User: The target is a STAS domain-containing protein from unclassified Candidatus Rokubacteria.

Target sequence: MPWTLEPGRDAVRLTLSEQVDVVEAADLHRVLTELVHDRRGVAIDMSACAAIDCTTLQLLLAFRHARASGGASTTVTVAPGPVADTLRRLGLQALIGARA

Starting minibinder: SYIRFFIFSDEFIKWFEEDYKEFKKAYPDKDSSLAKELLELLKKQNKAFREYVENPDDEKLREEVFRLNKELDSIMSISDDDLRKFFEIVAERF

Folding the sequences together gives this model.
């Protein structure tokens, strides 16, 4: 499952495709590691994702935490549907949106 | 303050362990068995994934990480108030 990276002057957009699972997780981990110290805001767009698995959730939690600790902005966007429902069921709806 | 990003690190697991202890303290009457099972699986996946990212062509490591991910996803799919309260504590950290 691929992702795309759109770097900009003030922000970086990382768009996740329909399915990100453990097969793609090593590559996702690598790109997030490259972005963790980026001074620009990072916008993670999950609006095309059909589901979220535990590996991806851990990556997002750790990434957001690390960036927030350095004062850097991270937003996560999801569409209404299964990903949003999963986050809400787990009480993790605060992950959606900006945190910095 | 800067915290070094490395998912599946000992530090990442230590935070979940601290949050599990806080959960037990905050909600002593709730059933903690699902949160405990989740924590133990996270520890196993942490070790497996760290080896996998260093050896991404090793099919046995990939299969182990995949298997653990499916076990974790099974727990995460359960609608459970105790698990939700645990993750609310986790979310406060992140």
């Amino acid at each position: 499952m691929p992702w795309t990276l759109e770097p900009g002057r003030d922000a970086v957009r990382l768009t996740l495709s329909e399915q990100v699972d453990v097969v793609e997780a090593a590559d996702l981990h690598r790109v997030l590691t490259e972005l963790v110290h980026d001074r620009r805001g990072v916008a993670i767009d999950m609006s095309a994702c059909a589901a979220i698995d535990c590996t991806t959730l851990q990556l997002l939690l750790a990434f957001r935490h690390a960036r927030a600790s350095g004062g850097a902005s991270t937003t996560v966007t999801v569409a209404p549907g299964p990903v949003a429902d999963t986050l809400r069921r787990l009480g993790l709806q605060a992950l959606i949106g900006a945190r910095a | 303050s800067y915290i070094r990003f490395f998912i599946f690190s000992d530090e990442f697991i230590k935070w979940f362990e601290e949050d599990y202890k806080e959960f037990k303290k905050a909600y002593p009457d709730k059933d903690s068995s699902l949160a405990k099972e989740l924590l133990e699986l996270l520890k196993k996946q942490n070790k497996a994934f760290r080896e996998y990212v260093e050896n991404p062509d090793d099919e046995k490591l990939r299969e182990e990480v995949f298997r653990l991910n499916k076990e974790l996803d099974s727990i995460m799919s359960i609608s459970d108030d105790d698990l939700r309260k645990f993750f609310e504590i986790v979310a406060e950290r992140f």

Model: All structures and effects here are computed rather than measured, with each outcome resting on a prediction model's interface score.

User: What does the binder substitution Gln45Ile, in helix 2, do?

Model: It gives a predicted loss. Gln45 hydrogen-bonds to the target's Thr55 and Gln58, which isoleucine's side chain cannot do. The variant has no reliable placement, but this site seems to favor polarity. The starting design remains the parent, the best so far.

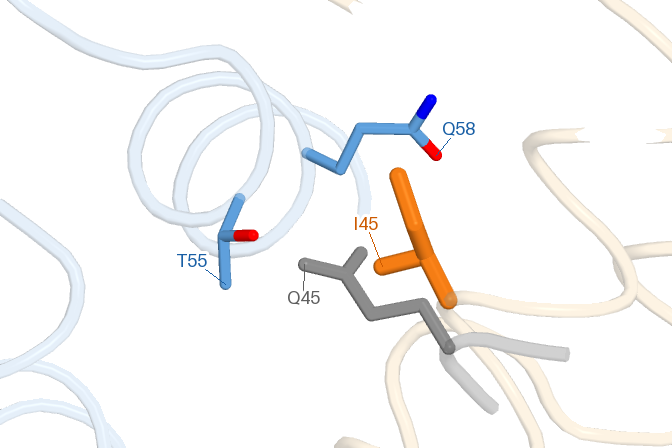
Gln45Ile near Thr55 and Gln58, with the old side chain gray, the new one orange and target residues blue. Only one of the repeated predictions is pictured each time, with dashes for its possible hydrogen bonds; the text counts only contacts that most of the models share.

User: What about Tyr2Phe, Phe49Asn and Glu88Asn?

Model: The trial is predicted to be neutral, so the parent stays. In helix 2, position 49 trades packing against the target's Ala25 and His29 for a hydrogen bond to Thr55, perhaps an even exchange. The already faint contact at loop position 2 fades, and position 88 loosens from the target's Gly91.

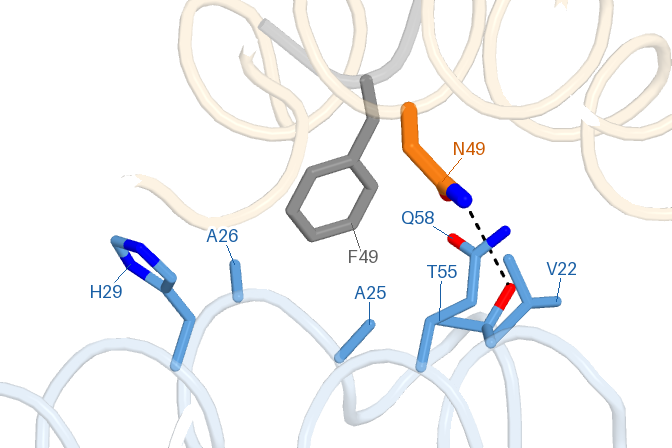
Phe49Asn with the target's Ala25, His29 and Thr55.

User: And Tyr52Leu, Arg84Thr and Ala91Asp?

Model: This variant is inferior by the score and is dropped. In the parent, Tyr52 grazes the target around Val22, while in helix 4 Arg84 lies against target residues Arg89 to Gly91 and Ala91 makes a backbone hydrogen bond to the target's Arg99. With no dependable new pose, the cause is unclear.

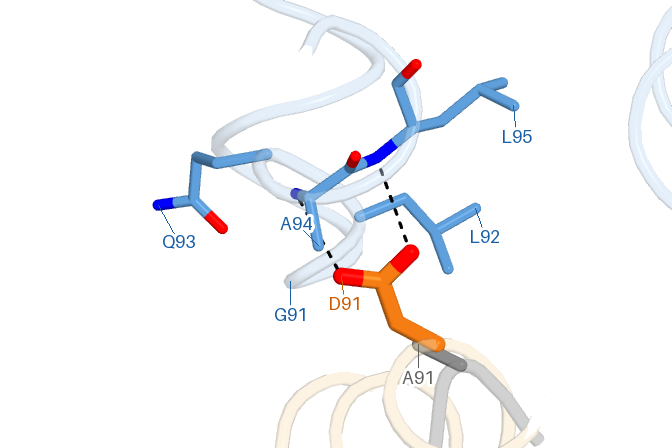
Ala91Asp beside target residues Gly91 to Leu95.

User: How do Phe12Leu, Leu72Glu and Met76Arg fare?

Model: They are predicted to weaken binding and are discarded. Phe12 in helix 1 rests on the target's Gln58 and Ala62. In helix 3, Leu72 and Met76 cover its Cys54, with Met76 also reaching Leu90. Charges may suit that nonpolar patch poorly, though the new pose is uncertain.

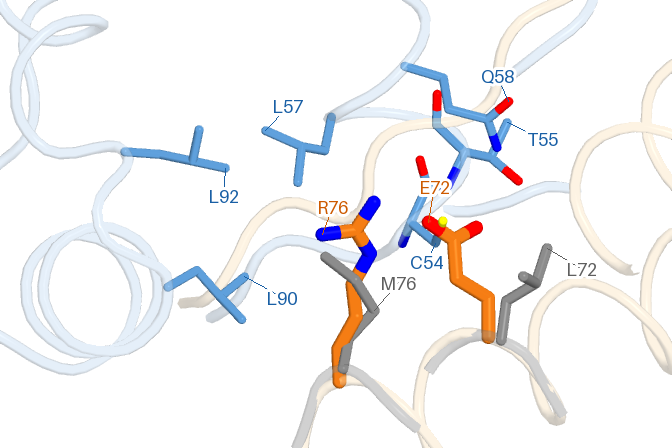
Met76Arg and Leu72Glu laid onto the parent's pose, near the target's Cys54 and Leu90.

User: What follows from Phe5Tyr, Phe66Leu and Glu92Met?

Model: Little predicted change, and the parent stands. Phe5 in helix 1 nestles among the target's Leu32, Thr33, Val36, Ala62, Phe63 and Ala66, whereas tyrosine finds no stable contact. Leu66 keeps the packing on the target's Val22, and Met92 stays clear. The contacts don't explain why vacating that pocket costs so little.

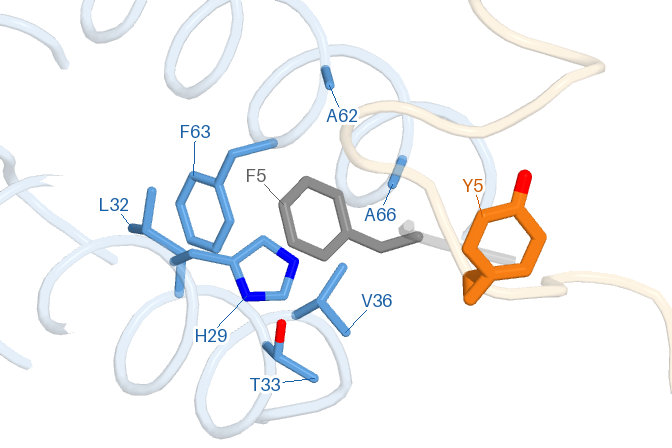
Phe5Tyr with the target's Leu32, Val36 and Phe63.

User: What about Asn69Leu, Arg84Trp and Ala91Leu?

Model: A large predicted loss rules them out. Asn69 in helix 3 hydrogen-bonds to the target's Asp53 and Thr55, and leucine cannot replace those bonds. Added bulk in helix 4 could also interfere, but no trustworthy pose emerges to tell.

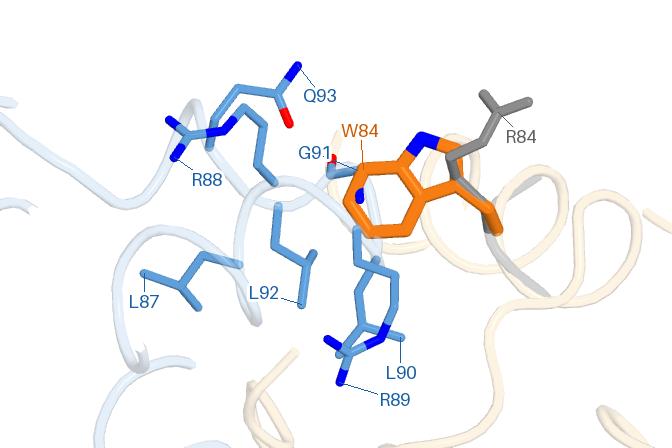
Arg84Trp laid onto the parent's pose, near the target's Arg89, Leu90 and Gly91.

User: And Ser9Leu, Phe16Tyr and Phe87Ile?

Model: Together they are predicted to strengthen binding greatly, making this the new parent. The pose shifts, and two previously unengaged helix 1 positions join in. Leu9 packs against the target's Gln58 and Ala62, while Tyr16 touches its Leu92 and hydrogen-bonds to its Leu90 backbone. In helix 4, position 87 moves from the target's Leu90 and Leu92 to Arg89 and Leu90. No substitution can take sole credit.

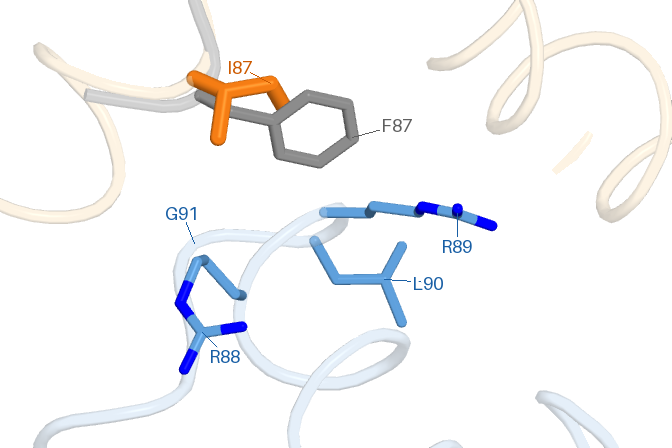
Phe87Ile near the target's Arg89 and Leu90, with the old binder laid onto the new pose.

User: How about Phe5Gln, Phe12Glu and Asp73Leu?

Model: They are predicted to be strongly deleterious and are not kept. The pose moves again. Gln5 leaves the pocket, and position 12 swaps the target's Leu61 and Leu95 for Ala62 and a hydrogen bond to Gln58. Tyr16 loses its bond too. Leu73's closer packing on the target's Cys54 apparently cannot offset a more polar helix 1.

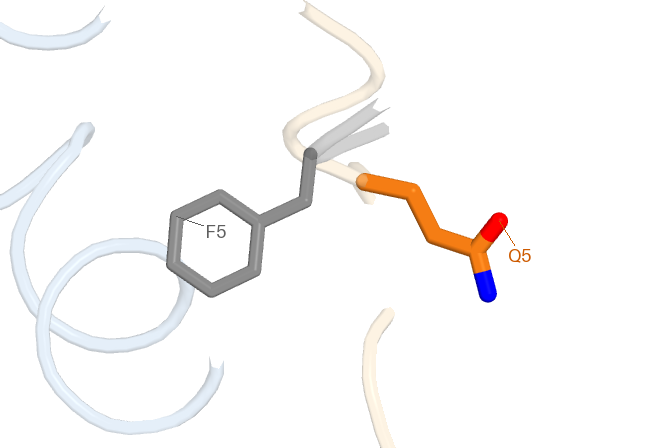
Phe5Gln, with the old binder laid onto the new pose and no target residue close enough to draw.

User: What do Val53Asn, Met76Trp and Ile87Gln do?

Model: The variant is far inferior by the score, so the parent holds. Asn53 in helix 2 adds a hydrogen bond to the target's His29. However, Trp76 retains only the target's Leu90, giving up Cys54 and Arg89, and Gln87 merely brushes Arg89. The thinner packing may explain the result.

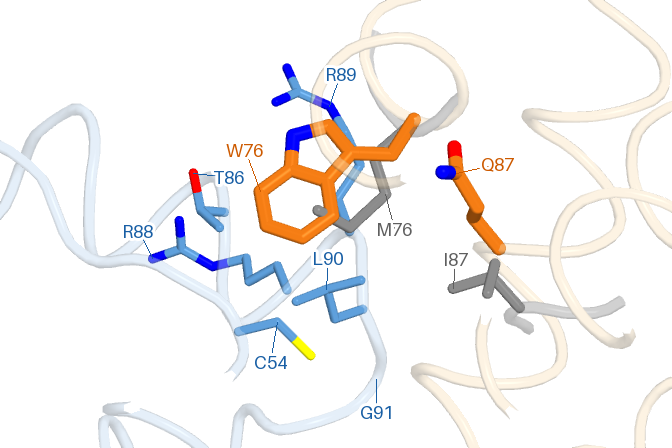
Met76Trp and Ile87Gln with the target's Cys54, Arg89 and Leu90.

User: And Tyr16His alone?

Model: It brings a large predicted loss and is rejected. Histidine hardly reaches the target's Leu90, losing both the backbone hydrogen bond and the packing on Leu92. Binder Phe12 also slips off the target's Leu61 and Leu95. Tyrosine's length and hydroxyl probably help seat helix 1.

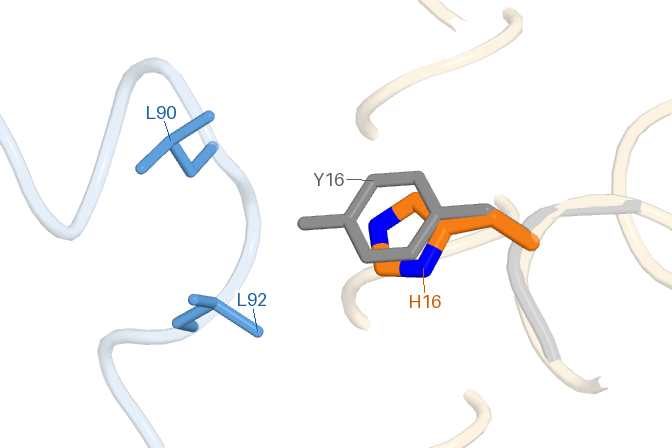
Tyr16His with the target's Leu90 and Leu92.

User: What about Phe5Leu, Leu42Ile and Val53Ala?

Model: This set is predicted to weaken binding sharply and is set aside. Leu5 meets only the target's His29 and Ala62, Ala53 draws back from His29, and position 42 in helix 2 remains peripheral. Binder Asn69 also loses its bond to the target's Thr55 backbone. The individual effects can't be separated here.

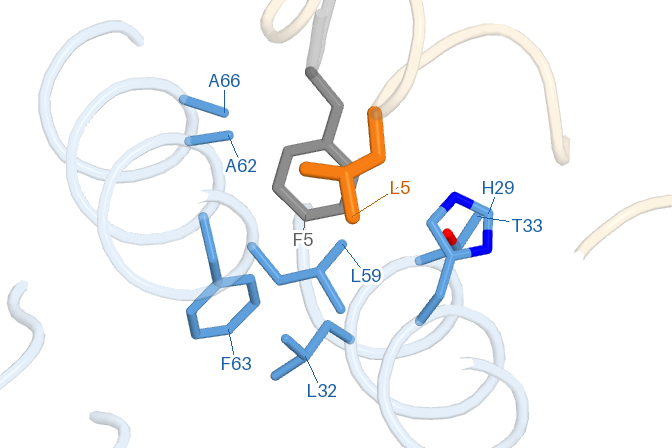
Phe5Leu with the target's His29, Leu32, Ala62 and Phe63.

User: How do Phe49Val, Ile87Glu and Ala91Ser compare?

Model: They are level by the score, leaving the parent unchanged. The smaller Val49 keeps the target's Thr55 but loses Ala25 and Leu59. Glu87 replaces packing with a salt bridge to the target's Arg89, possibly compensating, and position 91 moves from the target's Gly91 to Arg88.

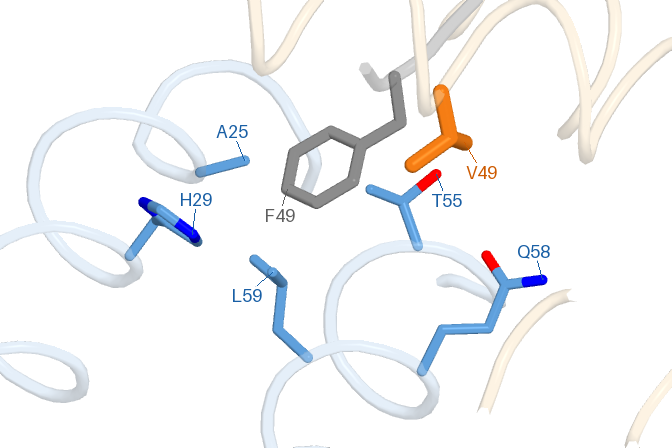
Phe49Val with the target's Ala25, Thr55 and Leu59.

User: And Phe5Leu, Asn69Arg and Ala91Met?

Model: They are predicted to be highly deleterious, and the parent stays. Leu5 sits in the pocket, Met91 spreads over target residues Leu90 to Leu92, and Arg69 forms a salt bridge with the target's Asp53. Yet position 69 loses its bonds to the target's Thr55, and Tyr16 its bond to Leu90. Those may matter more than the additions.

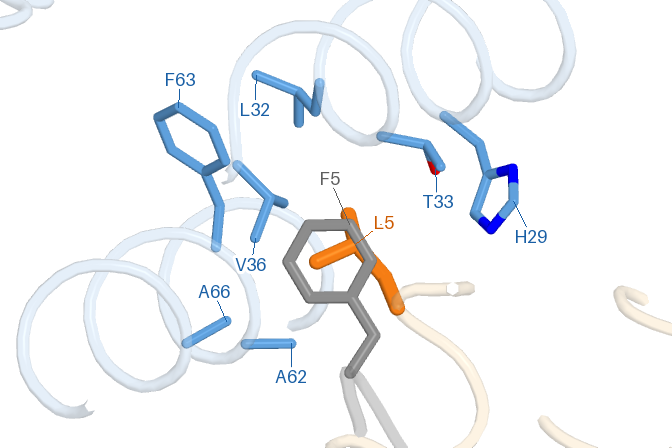
Phe5Leu with the target's Leu32, Val36 and Phe63.

User: What does Phe5Leu do by itself?

Model: It gives a predicted gain and becomes the parent. Leucine keeps the target's His29, Leu32, Thr33 and Phe63, exchanging Ala62 and Ala66 for Val36. Binder Phe6 and Phe8 gain contacts, although Asn69 loses its bond to the target's Asp53. A branched side chain may fit this pocket better, and the earlier losses with Leu5 likely involve its companion substitutions.

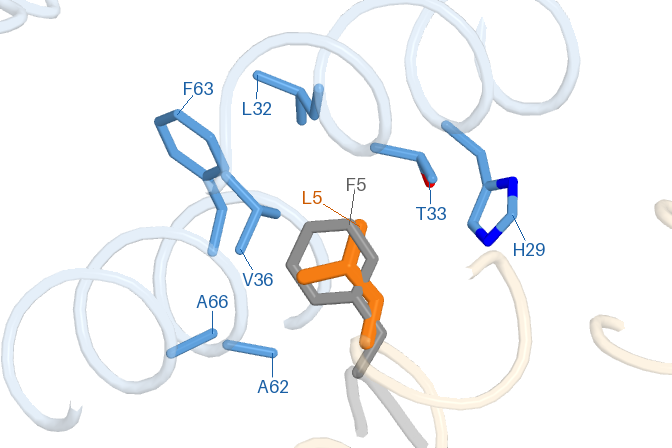
Phe5Leu alone, with the target's Leu32, Thr33, Val36 and Phe63.

User: What about Leu5Val, Phe6His and Tyr16Ser?

Model: The result is far inferior by the score and is not carried forward. In a shifted pose, Val5 contacts only the target's His29, His6 loosens from that residue, and Ser16 loses the bond to the target's Leu90. The shorter side chains probably lack reach, consistent with Tyr16His.

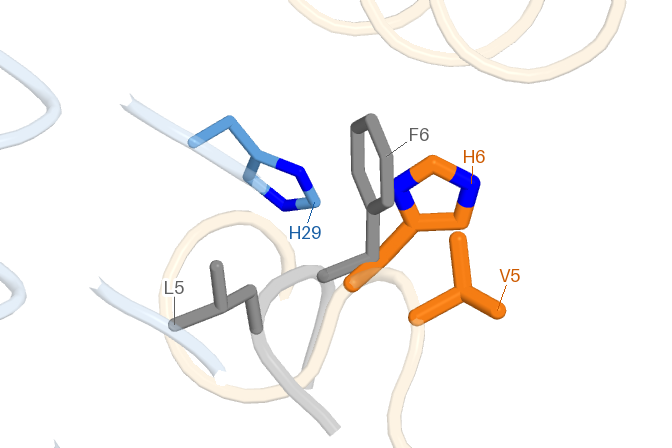
Leu5Val and Phe6His near the target's His29, with the old binder laid onto the new pose.

User: And Val53Ala alone?

Model: It is predicted to weaken binding, so valine stays. Valine rests against the target's His29, while alanine only skims His29 and Ala26. That small nonpolar contact seems useful, and its removal may have contributed to the earlier loss alongside Phe5Leu and Leu42Ile.

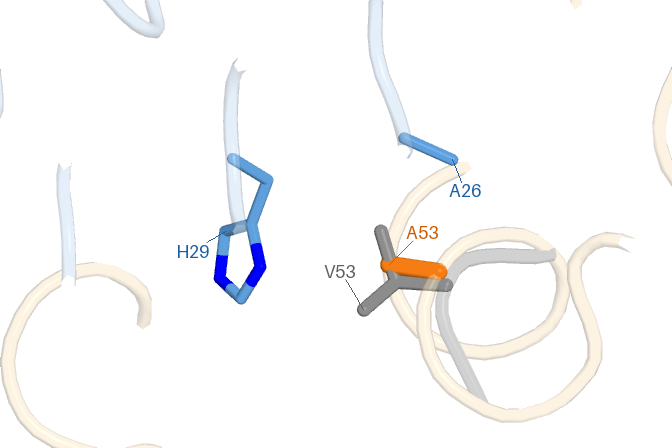
Val53Ala with the target's Ala26 and His29.

User: How do Phe6Asp, Gln45Asn and Phe94Asn fare?

Model: They are predicted to be beneficial and are kept. Asp6 replaces packing on the target's His29 with a hydrogen bond. Asn45 still bonds to the target's Thr55, though not Gln58, and the terminal Asn94 keeps its Leu95 while releasing Leu92. Binder Ile3 gains contacts with the target's Val36, His37 and Ala66. Which substitution drives the gain is unresolved.

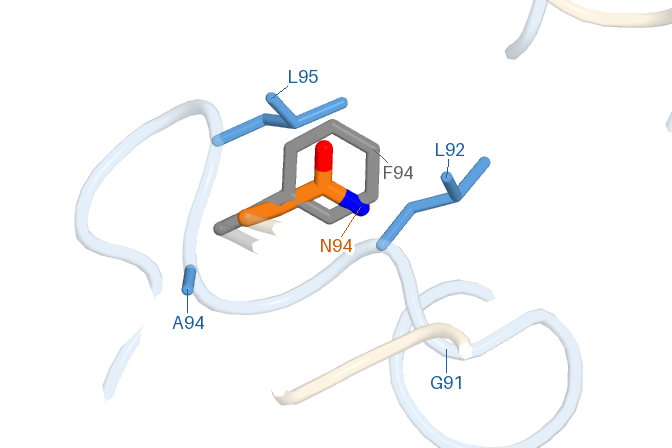
Phe94Asn with the target's Leu92 and Leu95.

User: Which design is best overall, and what does this target want?

Model: The best is this latest parent, far superior to the start by the score, with a confidently predicted interface. It carries Phe5Leu, Phe6Asp, Ser9Leu, Phe16Tyr, Gln45Asn, Phe87Ile and Phe94Asn.

Final sequence: SYIRLDIFLDEFIKWYEEDYKEFKKAYPDKDSSLAKELLELLKKNNKAFREYVENPDDEKLREEVFRLNKELDSIMSISDDDLRKFIEIVAERN

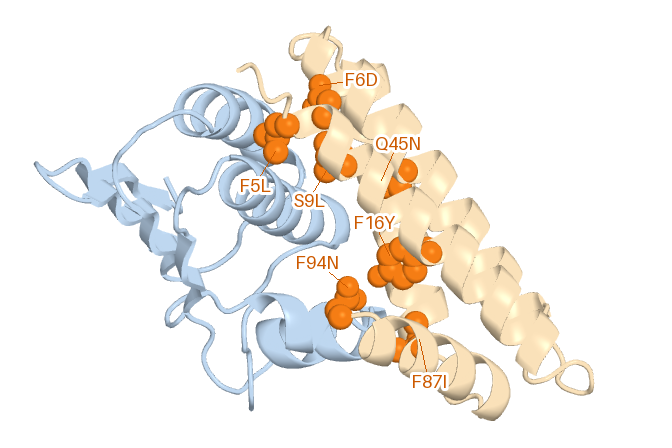
The whole final complex, with the target pale blue, the binder pale orange and side chains that differ from the start as orange spheres.

The predictions favor a largely nonpolar face on binder helix 1: leucine at 5 against the target's Leu32 and Phe63, with Phe8, Leu9 and Phe12 around its Ala62. Tyrosine at 16, reaching the target's Leu90 backbone, and valine at 53, against its His29, have support from single substitutions.

Around the target's Thr55, they favor amides at binder positions 45 and 69, and around its Cys54, nonpolar Leu72 and Met76, although most of that evidence comes from combined substitutions. Positions 49 and 87 appear more tolerant.

They disfavor shortening binder residues 16 or 53, making 45 hydrophobic and, less certainly, putting charges at 12, 72 or 76. A new hydrogen bond or salt bridge brings no assured gain when existing contacts are lost along the way.